# Reshaping a nanobody against ADP-ribose pyrophosphatase

The target was a bacterial ADP-ribose pyrophosphatase: MSAREGRAEGGRPRRQGPCGSGGPRRVEVLEKTRVYEGFMSLDRAVVRYERYDGTMSPPVSRLTLERGDAVGVLLYDPVRDQVVLVEQFRYPAYAAGEPGWLIEIVAGTVQAGLDPLEVARAEVREEAGYEVEELEPLASCFLSPGGSSERVHIYLGRIAVDERRWPGGGLAGEGEETRLCLLGRQEALQRVREGAIADAKTIIALLTAFGWRPAAPSTRPS

The starting nanobody, numbered sequentially along its chain, was: QLQLVESGGGLVQAGGSMRLSCAASRNIINDVMGWHRQAPGKQRELVAKIYKSDTLYADSVKGRFTISRDNTKNTVYLQMNSLKVEDTAVYYCAAIPLPTYKEYWGQGTQVTVSS

Computed backbone of the complex, before any changes:
Amino acid sequence: MSAREGRAEGGRPRRQGPCGSGGPRRVEVLEKTRVYEGFMSLDRAVVRYERYDGTMSPPVSRLTLERGDAVGVLLYDPVRDQVVLVEQFRYPAYAAGEPGWLIEIVAGTVQAGLDPLEVARAEVREEAGYEVEELEPLASCFLSPGGSSERVHIYLGRIAVDERRWPGGGLAGEGEETRLCLLGRQEALQRVREGAIADAKTIIALLTAFGWRPAAPSTRPS
Amino acid sequence: QLQLVESGGGLVQAGGSMRLSCAASRNIINDVMGWHRQAPGKQRELVAKIYKSDTLYADSVKGRFTISRDNTKNTVYLQMNSLKVEDTAVYYCAAIPLPTYKEYWGQGTQVTVSS
């Protein structure tokens, strides 16, 4: 190690830049085994990664829930100032002690090789019954990187609520059941504040699309 | 910063027609544009909104008023037909840019409908 530091490099750890600015650090994947395979897959990897002092970690084991990426679409009617969300049962929320029905943006998994935007449009048709052509990016994020590789790519789709073309409610052949949930924009934001909307991608969508504002003096014309 | 300037108000007999215009200081293609009115002693109320081709009207004016826009002129219009005395008010143009949702208002134009 000390010889490897190249006493030509000063014999001490590389100086760290600001958080997030240091460039890629070394990672070695020694083993990777699929220990469960189903709709979601669970992998165990043995890895070594570069520590902040510039040395490599010992081999460490990490579990990862591998399920690929998802898309999410916040549907908004600017004229009526309303959002279209869906309600559906989520067993993991029930298992965590909640009732299990969550209010969410339209979302779906992006299968390998498919165009994320076309998947997003299809999910909007199937779950909410709308056609959207323009999708504006809002955010992309990992949902729970301590245990899952899933990223969600979140879009804003503008609609007129009166122009719904299909009933929505999900694909019957897949055992899915969703219900449309129509809320005013301010009511949706209030439900985020109160914890009644508790789905992370939905909270992110609402806050990135509409912003969070502190209470303001009541001097507005309308 | 967005500025809105209303014009076209004035005096009109009941049953007549009038067209209001609202000139914006920049393009408004991604804005929710609207008209509101405030009669003496009353609160300001929505008259009409437009976003692209989608429109919404207050029940009291539906069928009589038409909101429209000309994006090449950065202008929004309110065509008012079959005017009634109760349409007498100061009419305000409003804009809400969708990314910020900040409200912008004009100074208003008086519409007076005489019997």

Every structure and binding outcome here was predicted by computer rather than measured.

## CDR2 and the aromatic contacts

We begin with K49->D + Y51->N in CDR2, a variant predicted to bind far less strongly than the starting design. The binder's K49 had rested against the target's V79, and Y51 against the target's P78 and R158. With short polar groups at both positions, no reliable pose emerged. Lost packing was a plausible cause, and the starting sequence remained the working design.

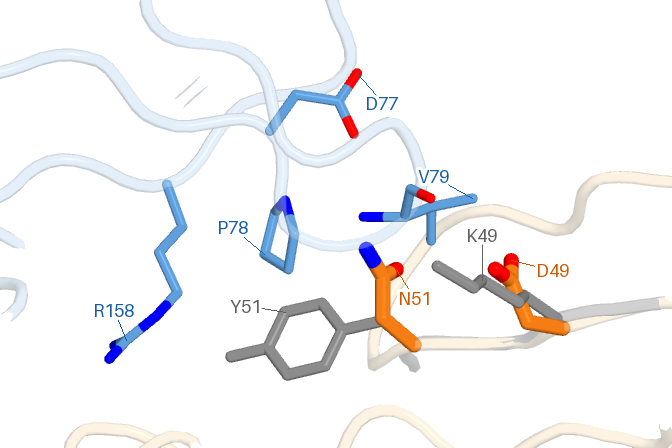
K49->D + Y51->N is shown with the old side chains gray, the new ones orange, and target residues D77, P78, V79 and R158 blue. In every panel, a dashed line is a polar contact in that particular model; the text follows the consensus of the predictions, so the two can differ.

Y101->F, in CDR3, rendered the nanobody more potent in its predicted binding. Both rings lay against the target's Y76, R185 and F210, so the contacts alone did not explain the gain. Phenylalanine lacks only the hydroxyl, which suggested that this partly aromatic patch preferred a less polar ring. F101 entered the working design.

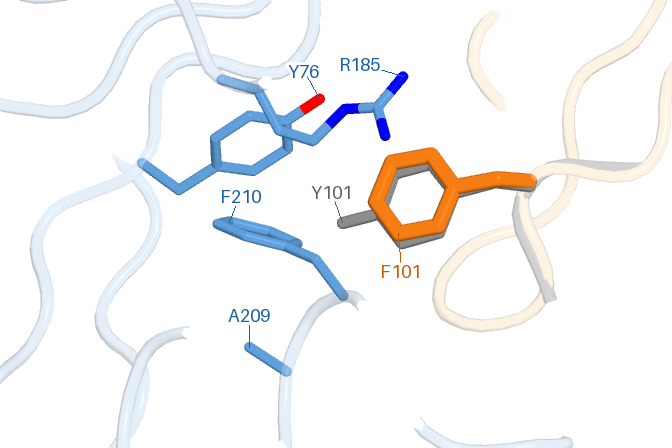
Y101->F is shown among target residues Y76, R185, A209 and F210.

When Y51->W was modeled, the complex was destabilized relative to the working design. Tryptophan still met the target's P78 and R158, but lacked the hydrogen bond that tyrosine made to R158 at this stage. The larger ring apparently could not make up for that bond, and Y51 stayed.

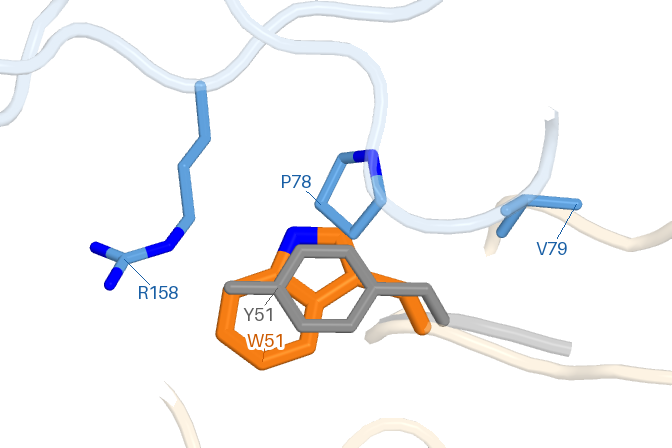
Y51->W appears beside target residues P78, V79 and R158.

Next came V32->Y + F101->S, and predicted binding was greatly diminished. In CDR1, V32 had touched the target's P78, while F101 had covered the target's Y76, R185 and F210. The variant could not be placed with confidence. Tyrosine may have crowded one site, or serine left the other bare; neither was kept.

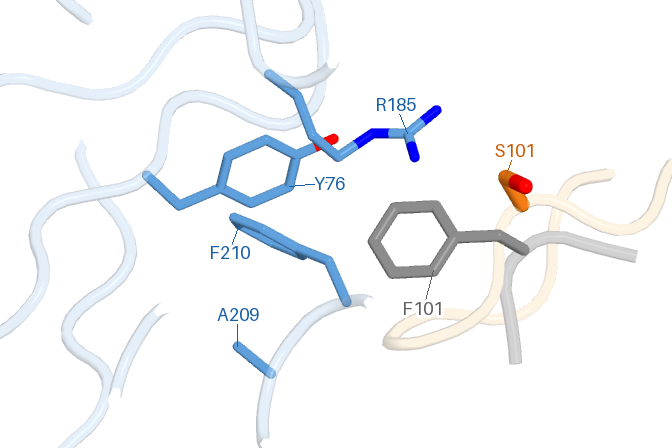
F101->S is drawn with target residues Y76, R185, A209 and F210.

Against the working design, Y51->F + T100->W was predicted to make a poorer binder. F51 kept the packing against the target's P78 and R158 but had no hydroxyl for the hydrogen bond. In CDR3, where T100 had lacked a steady partner, W100 only grazed the target's T208 and A209, and the binder's P99 settled against A209. The lost bond echoed the tryptophan result at position 51, though either substitution could have been responsible. Both were dropped.

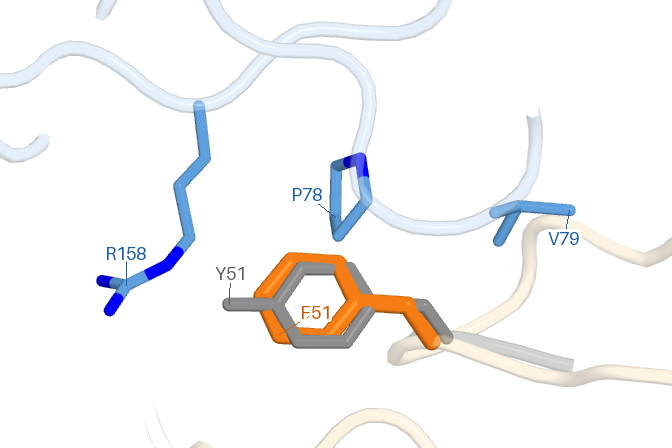
Y51->F is shown next to target residues P78, V79 and R158.

## Around the target's P78, V79 and R80

Introducing D54->R in CDR2 brought a decline in predicted binding. The binder's D54 had packed against the target's V79 and formed a salt bridge with its R80, despite lying near its negative D77. Arginine instead formed salt bridges with the target's D162 and E163, touched its A160 and hydrogen-bonded to its I159 backbone. But it also put positive charge beside the target's R80, which may have outweighed those gains. The working design was unchanged.

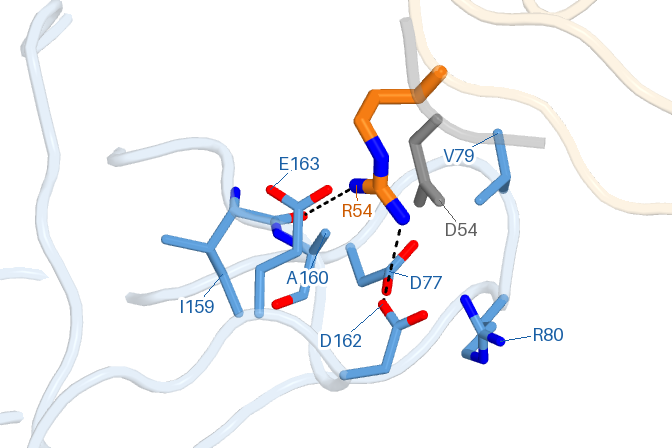
D54->R is drawn with target residues D77, V79, R80, I159, A160, D162 and E163.

The L56->A variant was assessed next, and it was predicted to bind less strongly than the working design. This CDR2 leucine had leaned on the target's V79, which alanine could scarcely reach. The binder's T55 gained a backbone hydrogen bond to the target's R80, but that seemed a poor exchange for nonpolar packing. L56 was retained.

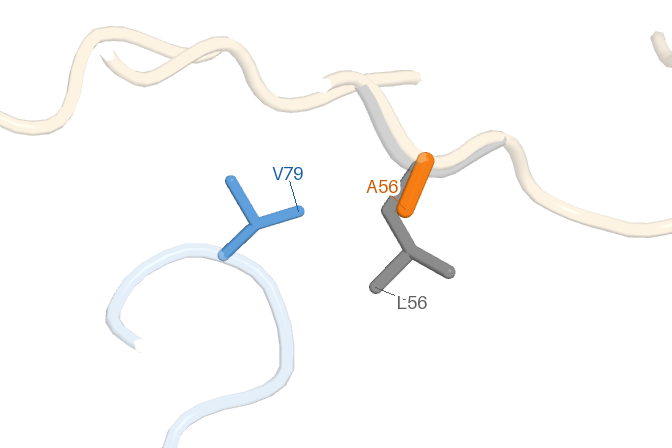
L56->A appears beside the target's V79.

V32->Y + F101->T rendered the nanobody far less potent in its predicted binding. No dependable pose remained to replace the contacts of V32 with the target's P78 and of F101 with the target's Y76, R185 and F210. Threonine, like serine, offers little of a ring's surface, but both had been paired with Y32, so the cause remained open. The pair was set aside.

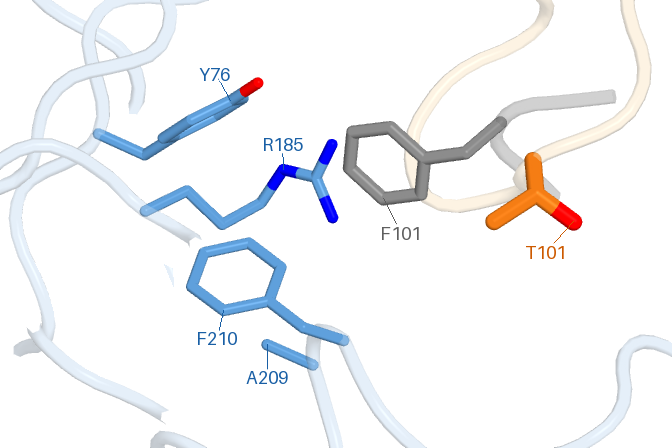
F101->T is shown among target residues Y76, R185, A209 and F210.

When D54->Y + I96->T was modeled, the complex was stabilized, and this variant became the working design. Position 54 gave up its salt bridge with the target's R80 but also escaped the like charge of the target's D77. Its new ring spread across the target's P78, V79, R158 and I159, and the residue hydrogen-bonded to the R158 backbone.

Elsewhere, the binder's L56 gained packing against the target's R80, the binder's L98 left the target's P78, and the binder's K52 came near the similarly charged target R158. Position 96, in CDR3, had no steady contact before or after. Tyrosine's broad, uncharged surface thus offered a likely explanation, although no variant isolated it.

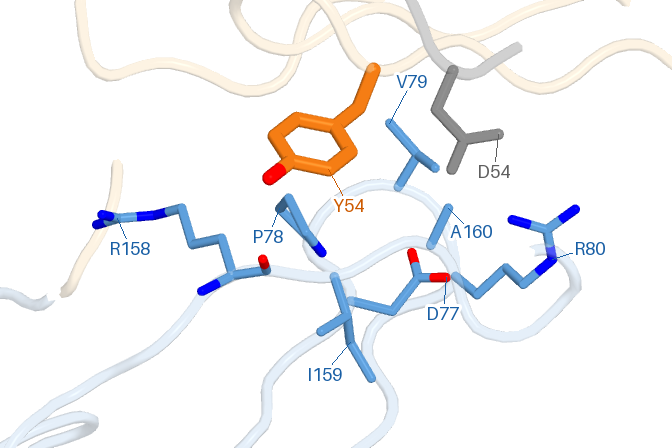
D54->Y is drawn with target residues D77, P78, V79, R80, R158, I159 and A160.

Then I50->F was examined, and predicted binding was diminished. Either side chain at this CDR2 position only brushed the target's V79, yet the pose shifted. The direct contacts did not explain the loss; perhaps the larger ring disturbed its neighbors in the binder. I50 stayed.

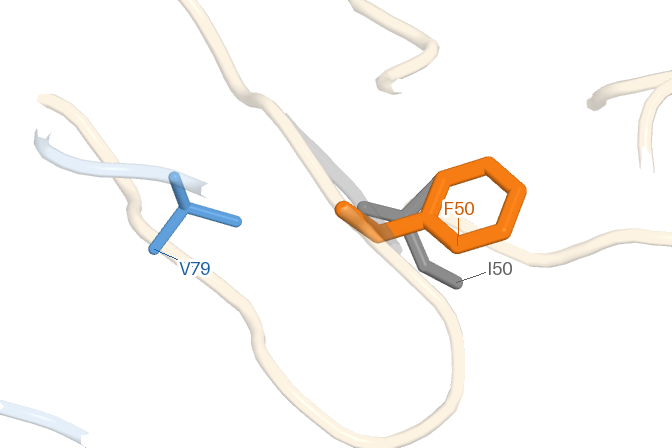
I50->F is shown near the target's V79.

Against the working design, Y54->G + T96->I was predicted to leave a far poorer binder. Position 96, which had no lasting target contact, regained its original residue. Glycine removed the ring that had covered the target's P78, V79, R158 and I159, and no convincing pose was found. Lost packing and a more flexible loop were both plausible causes, and the variant was discarded.

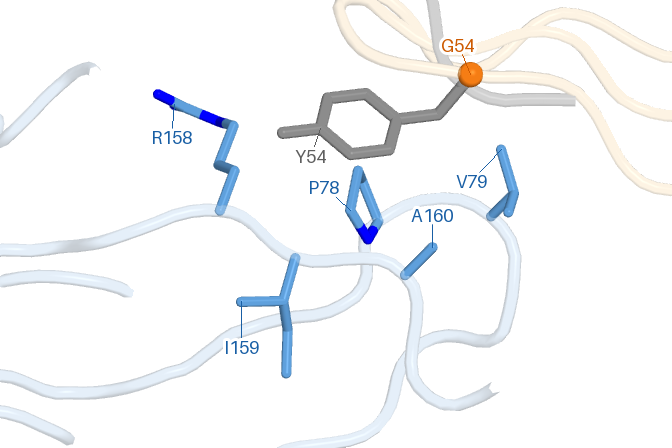
Y54->G appears with target residues P78, V79, R158, I159 and A160.

Introducing T55->S + L56->F gave a steep decline in predicted binding. The binder's T55 had only skimmed the target's V79, whereas L56 had fitted against the target's V79 and R80. The variant had no trustworthy pose. A rigid ring may have fitted badly where branched leucine sat, though serine could also have altered CDR2. Neither was carried forward.

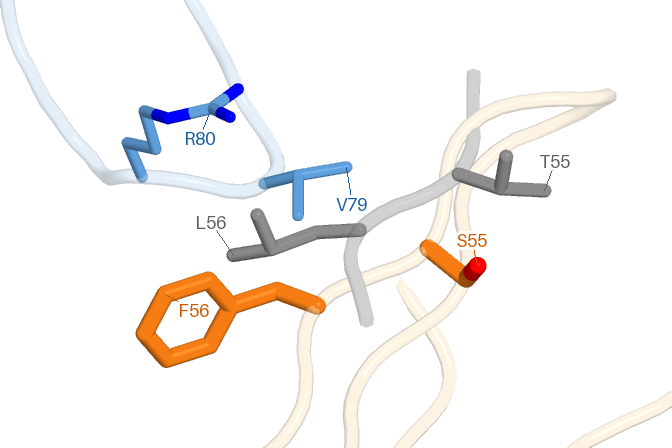
T55->S + L56->F is shown beside target residues V79 and R80.

## The nonpolar contacts and their edges

The K49->V + F101->I variant was predicted to bind far less strongly than the working design and was not kept. The binder's K49 had reached the target's V79, and F101 the target's Y76, R185 and F210; now no pose could be assigned reliably. Both replacements were hydrophobic, suggesting that nonpolar character alone was not enough at one or both sites.

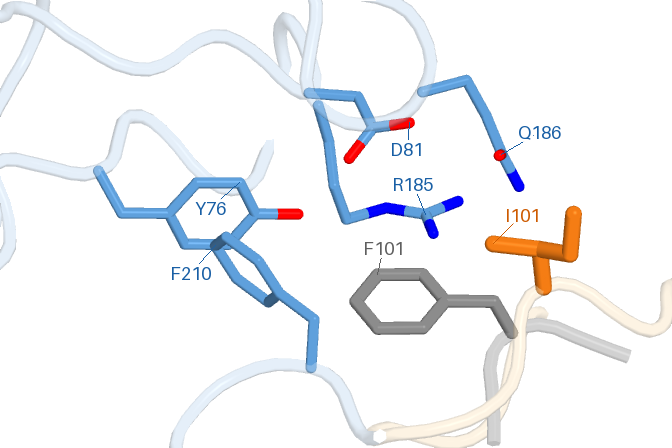
F101->I is drawn with target residues Y76, D81, R185, Q186 and F210.

Y54->S + E103->I rendered the nanobody less potent in its predicted binding. Serine made only glancing contact with the target's V79, R80 and A160, losing tyrosine's packing and its hydrogen bond to the target backbone. Position 103, in CDR3, had no steady partner in either form. The binder's K52 no longer sat near the target's R158, but that relief apparently did not compensate. The working design stood.

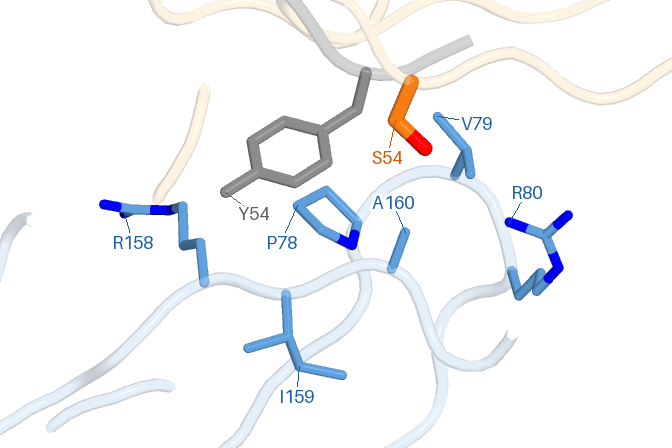
Y54->S appears among target residues P78, V79, R80, R158, I159 and A160.

When L56->E was modeled, the complex was greatly destabilized. Leucine had lain against the target's V79 and R80, and you might have expected glutamate to pair with that arginine. Instead, no credible pose emerged. Together with the alanine result, this suggested that the site needed nonpolar bulk, so L56 remained.

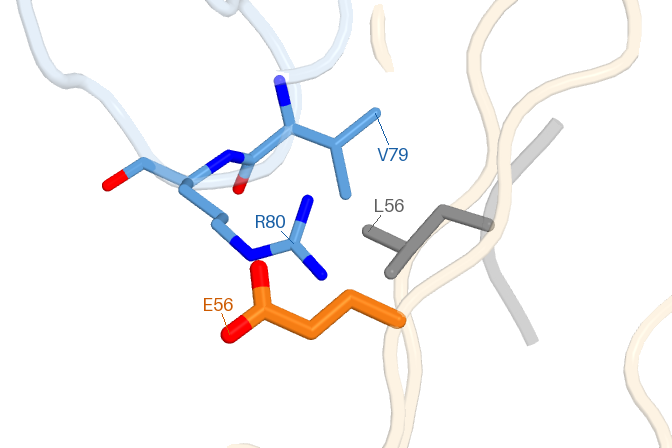
L56->E is shown next to target residues V79 and R80.

With T55->I + P99->S, predicted binding was enhanced, and both substitutions joined the working design. I55, like threonine, only brushed the target's V79. In CDR3, position 99 traded faint contact with the target's A209 and F210 for faint contact with its R213. The binder's framework R44 also approached the target's R220, a like charge. These contacts did not account for the gain, though replacing proline may have let the loop settle differently.

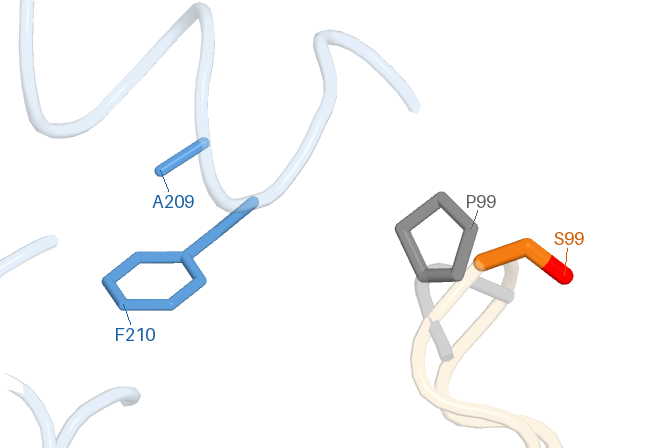
P99->S is drawn with target residues A209 and F210.

## The interface as a whole

The best design carried D54->Y + T55->I + I96->T + P99->S + Y101->F: QLQLVESGGGLVQAGGSMRLSCAASRNIINDVMGWHRQAPGKQRELVAKIYKSYILYADSVKGRFTISRDNTKNTVYLQMNSLKVEDTAVYYCAATPLSTFKEYWGQGTQVTVSS

It was predicted to bind far better than the starting nanobody, with moderate confidence in the modeled interface. The framework also took part: the binder's Y92 met the target's P221, and W105 met the target's R220 and P221. The binder's R44 packed against that same R220, despite their shared charge, and hydrogen-bonded to the P221 backbone.

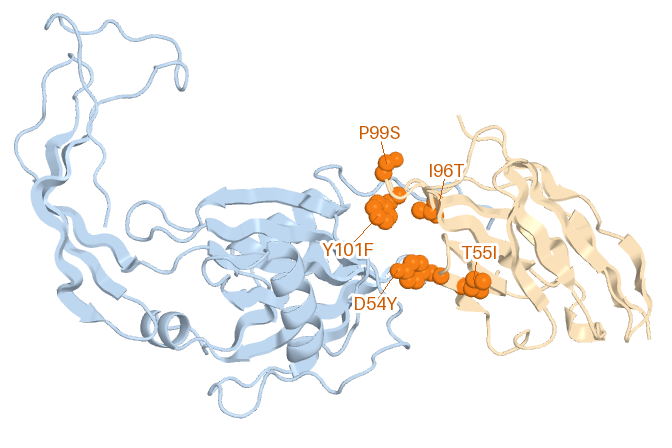
The whole final complex shows the target in pale blue and the binder in pale orange, with side chains that differ from the start as orange spheres.

So what did this target want? The predictions favored covering its P78 with the binder's V32 and Y51, and its V79 with the long side chain of K49 and the branched, nonpolar L56. They favored a design with tyrosine at binder position 54, spanning the target's P78–V79 and R158–A160 segments, and phenylalanine at 101, against the target's Y76, R185 and F210. The binder's I55, T96 and S99 came in favorable pairs, but their individual roles remained unclear.

The predictions argued against alanine or glutamate at binder position 56, arginine at 54, and larger side chains at 50 or 51. Tyrosine remained the choice at 51, although its hydrogen bond was absent from the final model. Variants that removed the rings at 51, 54 or 101 also fared poorly, always alongside another substitution. Overall, the predictions favored well-fitted aromatic and nonpolar side chains over new charges.